Designing a minibinder against Soj

An arginine on one of the target's helices was the landmark of this site: the starting binder laid phenylalanines against its side chain and met its charge with an aspartate. The target was the sporulation initiation inhibitor protein Soj from Lactobacillaceae, and the binder was a three-helix protein of 65 residues.

Target sequence: MRKAVVISFANQKGGVGKTTTVSEVGENLARVYNKKVLMIDIDPQSSLTTLKSNMSKILHDNKKTISDVMMKKTDLIDVILPIKQNLDLAPSTLFLSDVELNLVSATMREIVLQKAINKIKSCYDYVLIDCPPSRGLLTVNALAASNYVIIPVQAEYQALIGMQLLKNTIKNVQNEINSHLNVGGYVITMTSHTNHSNETANSIKKDKFQTLSEISRSIDVADAGVANMATHEYNPDNKAGLQYLRLSKYISKME

Starting binder: RRRRFWRLLDRDPEAEREYQAEVDRRFDARFARQRARNGGRLPFDDEEFFPMMRSLTDRFFRRAR

Predicted complex (target, then binder):
Amino acid sequence: MRKAVVISFANQKGGVGKTTTVSEVGENLARVYNKKVLMIDIDPQSSLTTLKSNMSKILHDNKKTISDVMMKKTDLIDVILPIKQNLDLAPSTLFLSDVELNLVSATMREIVLQKAINKIKSCYDYVLIDCPPSRGLLTVNALAASNYVIIPVQAEYQALIGMQLLKNTIKNVQNEINSHLNVGGYVITMTSHTNHSNETANSIKKDKFQTLSEISRSIDVADAGVANMATHEYNPDNKAGLQYLRLSKYISKME
Amino acid sequence: RRRRFWRLLDRDPEAEREYQAEVDRRFDARFARQRARNGGRLPFDDEEFFPMMRSLTDRFFRRAR
Repeated sequence: MRKAVVISFANQKGGVGKTTTVSEVGENLARVYNKKVLMIDIDPQSSLTTLKSNMSKILHDNKKTISDVMMKKTDLIDVILPIKQNLDLAPSTLFLSDVELNLVSATMREIVLQKAINKIKSCYDYVLIDCPPSRGLLTVNALAASNYVIIPVQAEYQALIGMQLLKNTIKNVQNEINSHLNVGGYVITMTSHTNHSNETANSIKKDKFQTLSEISRSIDVADAGVANMATHEYNPDNKAGLQYLRLSKYISKME
Repeated sequence: RRRRFWRLLDRDPEAEREYQAEVDRRFDARFARQRARNGGRLPFDDEEFFPMMRSLTDRFFRRAR
């Protein structure tokens, strides 16, 4: 029986390549490794939804989204949009900010997403969750639902401080809500060859949690996103695209 | 030029399936070697990986044309 491996992508800092990492992994798992993948956008900024779908049409047609799931108004299966063969999306909207406020008073507020995902685990090989850049209840719900958390991080000095805060949140979820949650590791994004970037990257690599991959800085990554492709599909020789492809293979071996 | 690679594979489903299978085989062999050397961690150095993938892409790009 199929039972999805649920993976959250989390960092409390925005702009670290988190949404791109979710999109690249989802595209590669679906296209190259022939896995059935659900991507869930639970970020009120809706970056993944904007990247993979038509946000204007979702809002104009008043389509049901993850906002309605988190308010317990609909089942997750009823909000899922097909994107490509083997690749589906549960879309977000900006109204998730209001939903997060409402969650504060909800019964079993930390496991709303987990219960929703449990109903559809048999349909997918992987569920990939794009978390907001926060340590609030939406991120807690994603972690409570997950087998693994992966931490995209840009190699800059401030990343080290944010890593500790996120680790504390992960530890609390492991102890109090989801003892099965494992840290999959770091993805060091947008690497360059500057001395500062290299020093910070080396510090991250010495951490107790492993580094799953480095991803080189590349303009092709942005261009592939606009073209609605994984970078490897867009330019098969591109270094960042190959690094994402290898990362996706490692993720495909997670059980 | 090789940016058309996947468009060419889309025209030949058999070649696409073979490319996917070959990618899987090469990664599985590499992953098994990594487990033996690095305790299952991916290496940080890409020197073997990129030439391997370029060679595979070359093979299937010529075939799919």

That arginine, R246, lay among the target's L242, L245, K249 and Y250. The site also included R31 to Y33, Q210 to L212, and H232 to D237. All structures and changes in binding were computed, and none was measured at the bench. Each round mutated the parent sequence, meaning the best binder so far.

1. R2Y, F44L and F49S were made together. Binder R2 had formed a salt bridge with target D237, F44 had touched target T211, and F49 had rested on target L242 and R246. The set yielded a far looser predicted binder, with no reliable placement on the target. Serine may have left the helix poorly covered, but no mutation was tested alone.

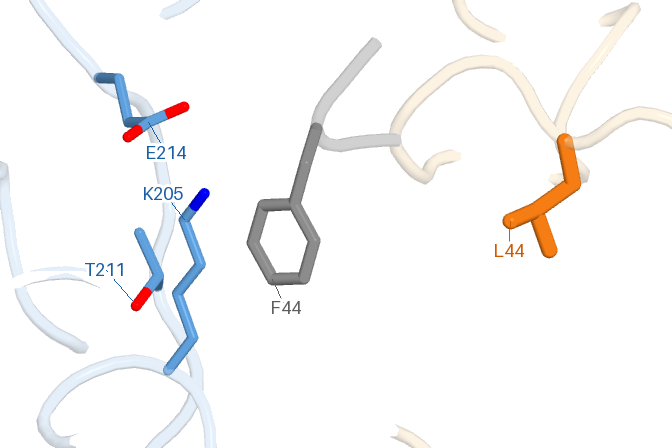
F44L, overlaid on the parent's pose near target K205, T211 and E214, with the old side chain gray, the new one orange and target residues blue. These views use one predicted model apiece and draw its polar contacts as dashes; some don't hold up in repeat predictions, and the text doesn't count them.

2. R2H, F27E and M53L changed the binder's partner for target D237, a helix 2 ring lying on target L245, R246 and K249, and a helix 3 contact with target L242. Once they were made, the modelled interaction was severely undermined. No dependable complex emerged. Burying glutamate against leucine was one plausible cost.

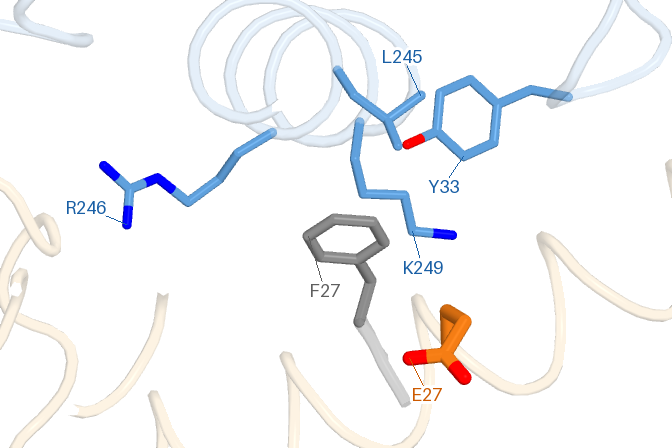
F27E, overlaid on the parent's pose beside target L245, R246 and K249.

3. Here F27M was examined, replacing that same ring alone. Predicted binding was enhanced, and the mutation entered the parent sequence. Methionine kept the contacts with target L245, R246 and K249, while binder W6 gained a hydrogen bond to the target's H232 backbone and binder R2 packed against D237. A flexible hydrophobic chain perhaps let the binder settle more closely.

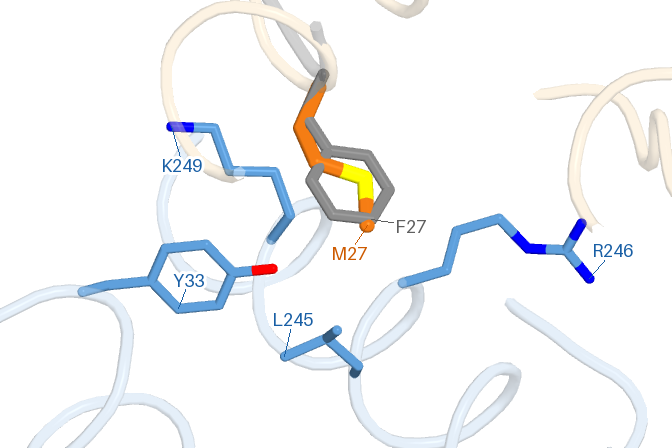
F27M beside target Y33, L245, R246 and K249.

4. E16W, F49M and F50Q removed a salt bridge to target R31 and the helix 3 rings covering target K239, L242, Q243 and R246. They yielded a much looser binder in the prediction. Its position was uncertain, so lost hydrophobic cover could not be separated from lost charge pairing.

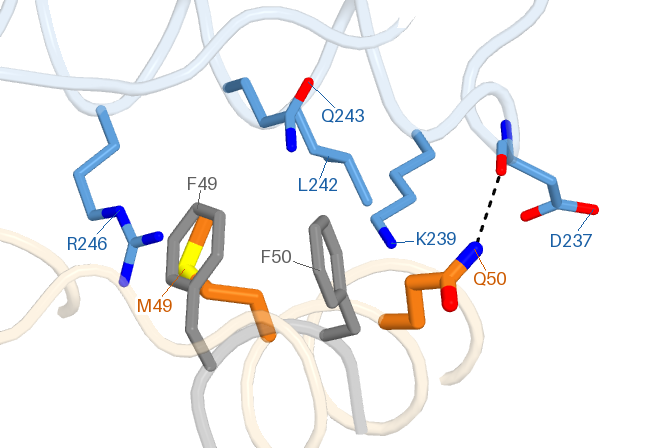
F50Q and F49M with target K239, L242, Q243 and R246.

5. D10L, V23A and F50L altered helix 1's salt bridge to target R31, a valine against target V32 and Y33, and the ring on target K239, L242 and Q243. With these in place, the computed interaction was greatly undermined, and no convincing arrangement was found. Disturbing all three helices may have added up several costs.

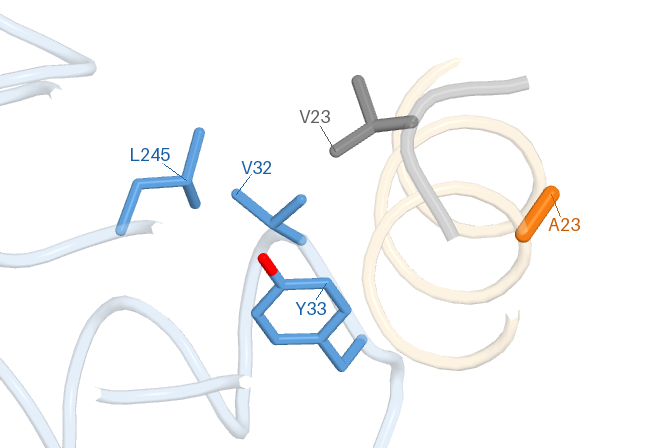
V23A, overlaid on the parent's pose near target V32, Y33 and L245.

6. This round examined W6N, Y19L and R41M. Binder W6 had lain across target R31, V32, H232 and E233, Y19 had hydrogen-bonded to H232, and R41 had grazed the target around K205 to Q210. Predicted binding was sharply diminished, leaving no trustworthy pose. Loss of the broad tryptophan ring was a reasonable, unproven suspect.

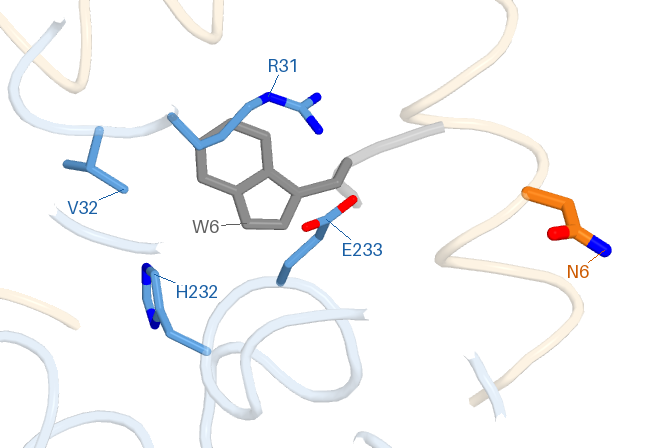
W6N, overlaid on the parent's pose against target R31, V32, H232 and E233.

7. F44H changed a binder loop residue that rested on target T211, L212 and S213. It yielded a far looser predicted binder. The histidine touched target K205 instead, and binder D46 lost its salt bridge to R246. In this parent sequence, the more polar ring apparently failed to hold the loop in place.

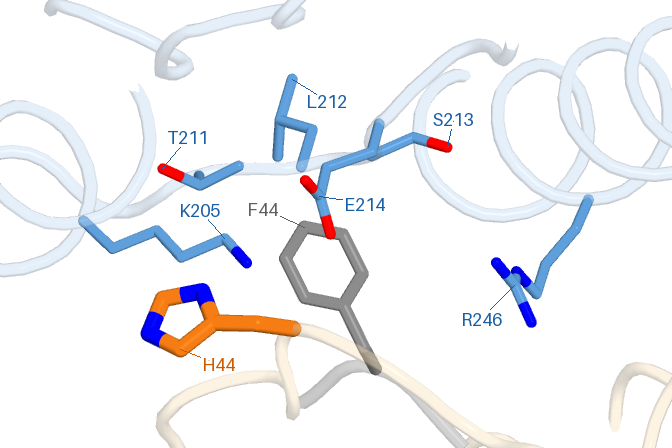
F44H with target K205, T211, L212, S213 and R246.

8. R37K altered a helix 2 residue with no lasting target contact. Once it was made, the modelled interaction stayed about as in the parent sequence, which was retained. Lysine also stayed clear of the target, probably explaining the tolerance. Elsewhere, binder Q34 gained a hydrogen bond to target Y250, and binder T57 traded packing on P236 for a hydrogen bond to D237.

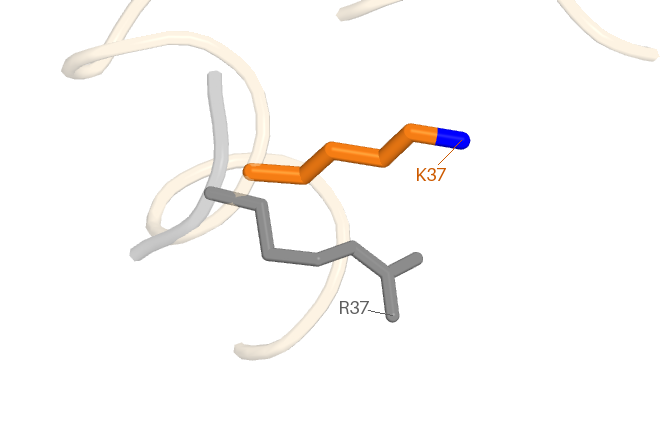
R37K, with no target residue near enough to draw.

9. Q34M and R41K were examined next. Binder Q34 had only brushed target Y250, as R41 had the region from K205 to Q210. Predicted binding was greatly diminished, and the binder could not be placed reliably. Such faint contacts did not explain so large a loss.

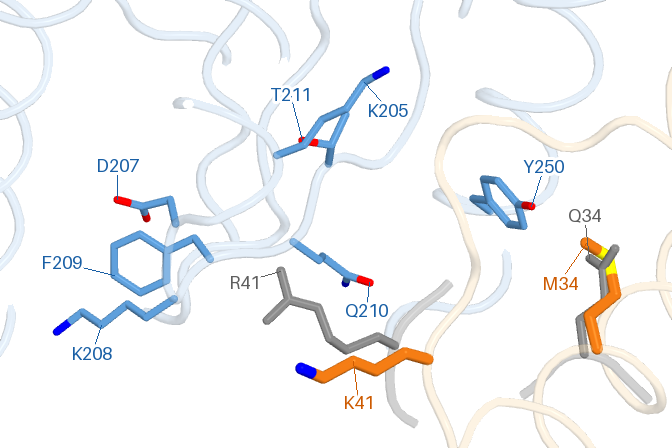
R41K and Q34M, overlaid on the parent's pose near target K205, Q210 and Y250.

10. P43I and T57I replaced a loop proline skimming target Y250 and a helix 3 threonine on target P236. The pair yielded a tighter predicted binder and was carried forward. I43 made no persistent contact, while I57 stayed on P236. Binder D45 gained a salt bridge to target R246, and binder R3 stopped packing on N235. Either a nonpolar partner for P236 or a loop freed from proline could have helped.

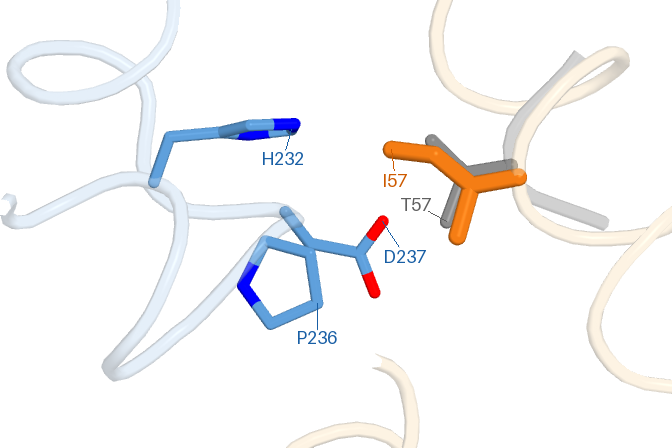
T57I beside target H232, P236 and D237.

11. R2Y, V23H and R41A came together. Binder R2 had engaged target P236 and D237, V23 had sat against V32 and Y33, and R41 now hydrogen-bonded to the target backbone at K205 and D207. Once these were made, the computed interaction was badly undermined, with no clear binding mode. Crowding by histidine and loss of the arginines' polar contacts were both possible causes.

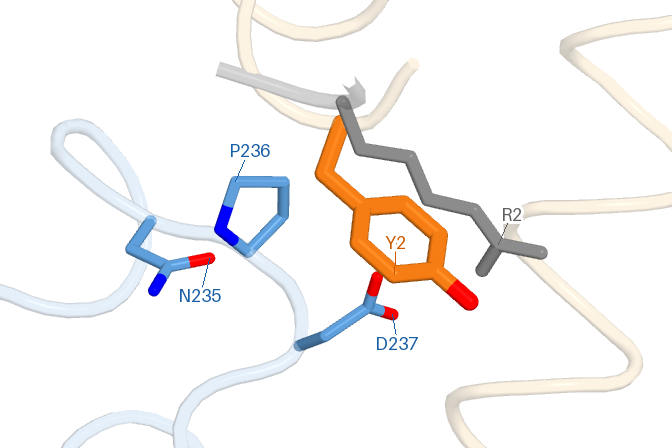
R2Y, overlaid on the parent's pose near target N235, P236 and D237.

12. Here F5L, R30Y and I57L were examined. Binder F5 and I57 had both touched target P236, whereas R30 on helix 2 had no regular partner. Predicted binding was enhanced, and all three were kept. Both leucines met P236, and Y30 packed against and hydrogen-bonded to target R246, which binder F31 also reached. Binder R1 took over the D237 salt bridge from R2. Replacing a positive charge near R246 with an aromatic ring made chemical sense, though its share was not isolated.

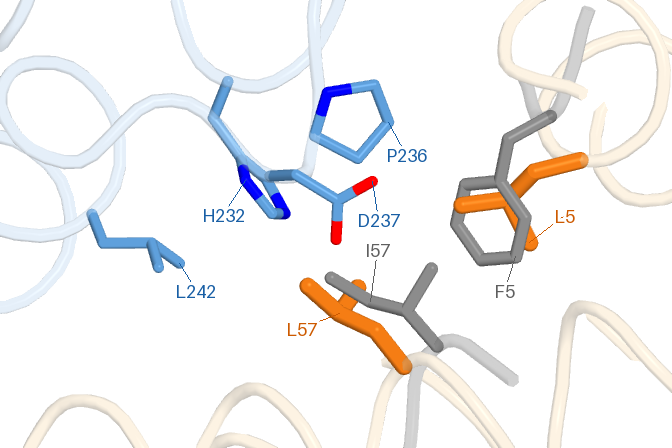
I57L and F5L with target H232, P236, D237 and L242.

13. D28Y and R54N removed salt bridges from helix 2 to target K249 and K253 and from helix 3 to target D237. They yielded a far looser modelled binder that lacked a credible pose. One or both charges probably helped to orient it.

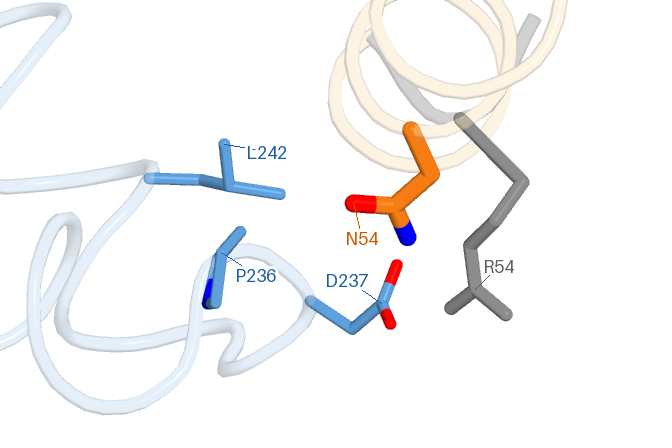
R54N, overlaid on the parent's pose near target P236, D237 and L242.

14. L9A shortened a helix 1 residue that grazed target R31, and D24E lengthened an acid touching target Y33 and paired with K249. Once both were made, the predicted interaction was undermined. E24 kept those partners, but A9 made no steady contact, binder V23 left target V32, and binder R1 lost its bridge to D237. The longer acid may have nudged helix 2, or the leucine may have supported helix 1.

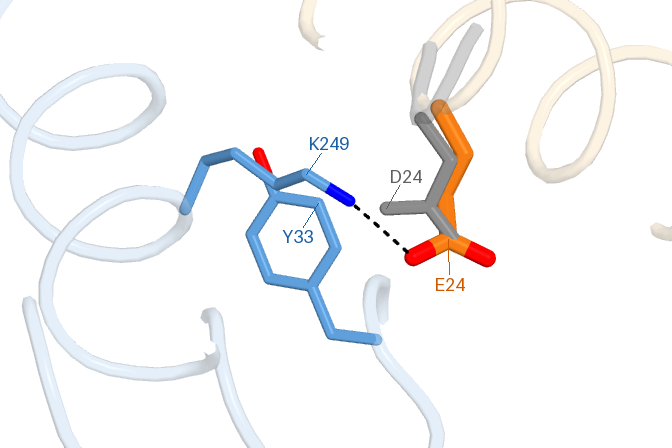
D24E beside target Y33 and K249.

15. This round examined R1E and F31T. Binder R1 had paired with target D237, and F31 had covered target R246, K249 and Y250. Computed binding was diminished. E1 found no partner, and T31 reached only Y250, consistent with charge repulsion, reduced packing or both.

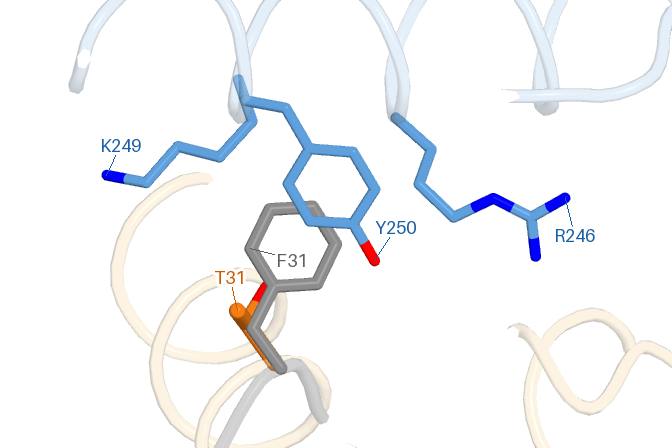
F31T with target R246, K249 and Y250.

16. F50V shrank the helix 3 residue lying on target K239, L242 and Q243. It yielded a predicted binder roughly equivalent to the parent sequence and was not adopted. Valine touched only K239, but the binder loop gained hydrogen bonds to target F209 and Q210, perhaps in compensation. The ring thus appeared dispensable here, a caution against blaming position 50 for rounds 4 and 5.

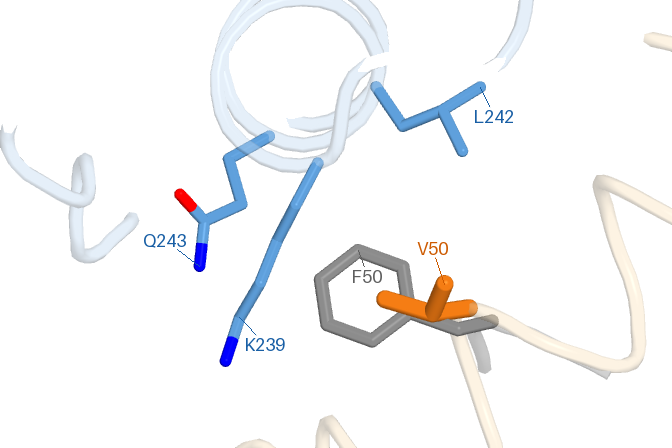
F50V beside target K239, L242 and Q243.

17. E16L and F44H replaced an acid paired with target R31 and the loop ring, which now lay on target L212, S213 and R246. Once they were made, the modelled interaction was strengthened, and both were kept. L16 only brushed R31, while H44 hydrogen-bonded to the L212 backbone and leaned on R246. Unlike in round 7, binder D46 kept its salt bridge. Intervening mutations such as P43I may have positioned the loop to suit histidine, although E16L could also have supplied the gain.

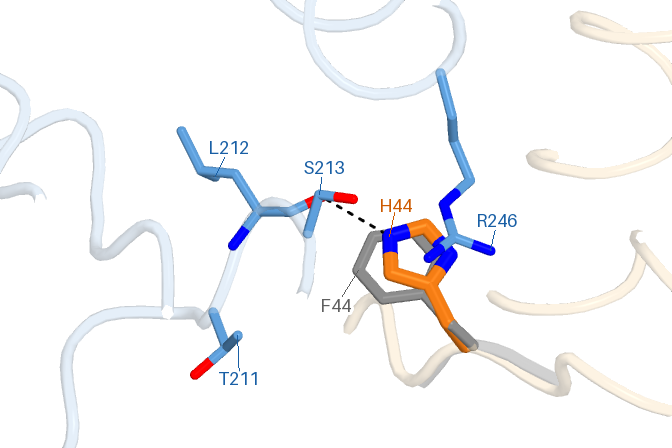
F44H with target T211, L212, S213 and R246.

The best design came from round 17 and was predicted to bind far better than the start. It carried F5L, E16L, F27M, R30Y, P43I, F44H and T57L.

Final binder: RRRRLWRLLDRDPEALREYQAEVDRRMDAYFARQRARNGGRLIHDDEEFFPMMRSLLDRFFRRAR

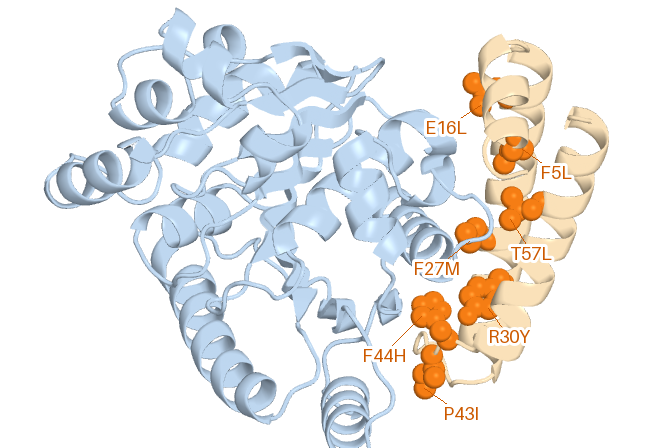
The final complex, with the target pale blue, the binder pale orange and side chains that differ from the start as orange spheres.

The predictions favored a binder that surrounded target R246 and its helix with hydrophobic and aromatic side chains, here M27, Y30, F31 and F49, with D46 answering the charge. Methionine at 27 was the only gain traced to a single mutation. They also favored leucines at binder positions 5 and 57 against target P236, and retained W6 and V23 near target V32. Around this core, binder D24 and D28 faced K249, D10 faced R31, an N-terminal arginine faced D237, and R41 reached the target backbone.

The predictions disfavored combinations that put small or polar residues at binder positions 6, 23, 27, 31 or 49, replaced R41, or removed the charges at 28 and 54, though those effects were not separated. Positions 37 and 50 each tolerated a substitution. Histidine at 44 was favored only in a setting where it reached the L212 backbone and the salt bridge from binder D46 to target R246 survived.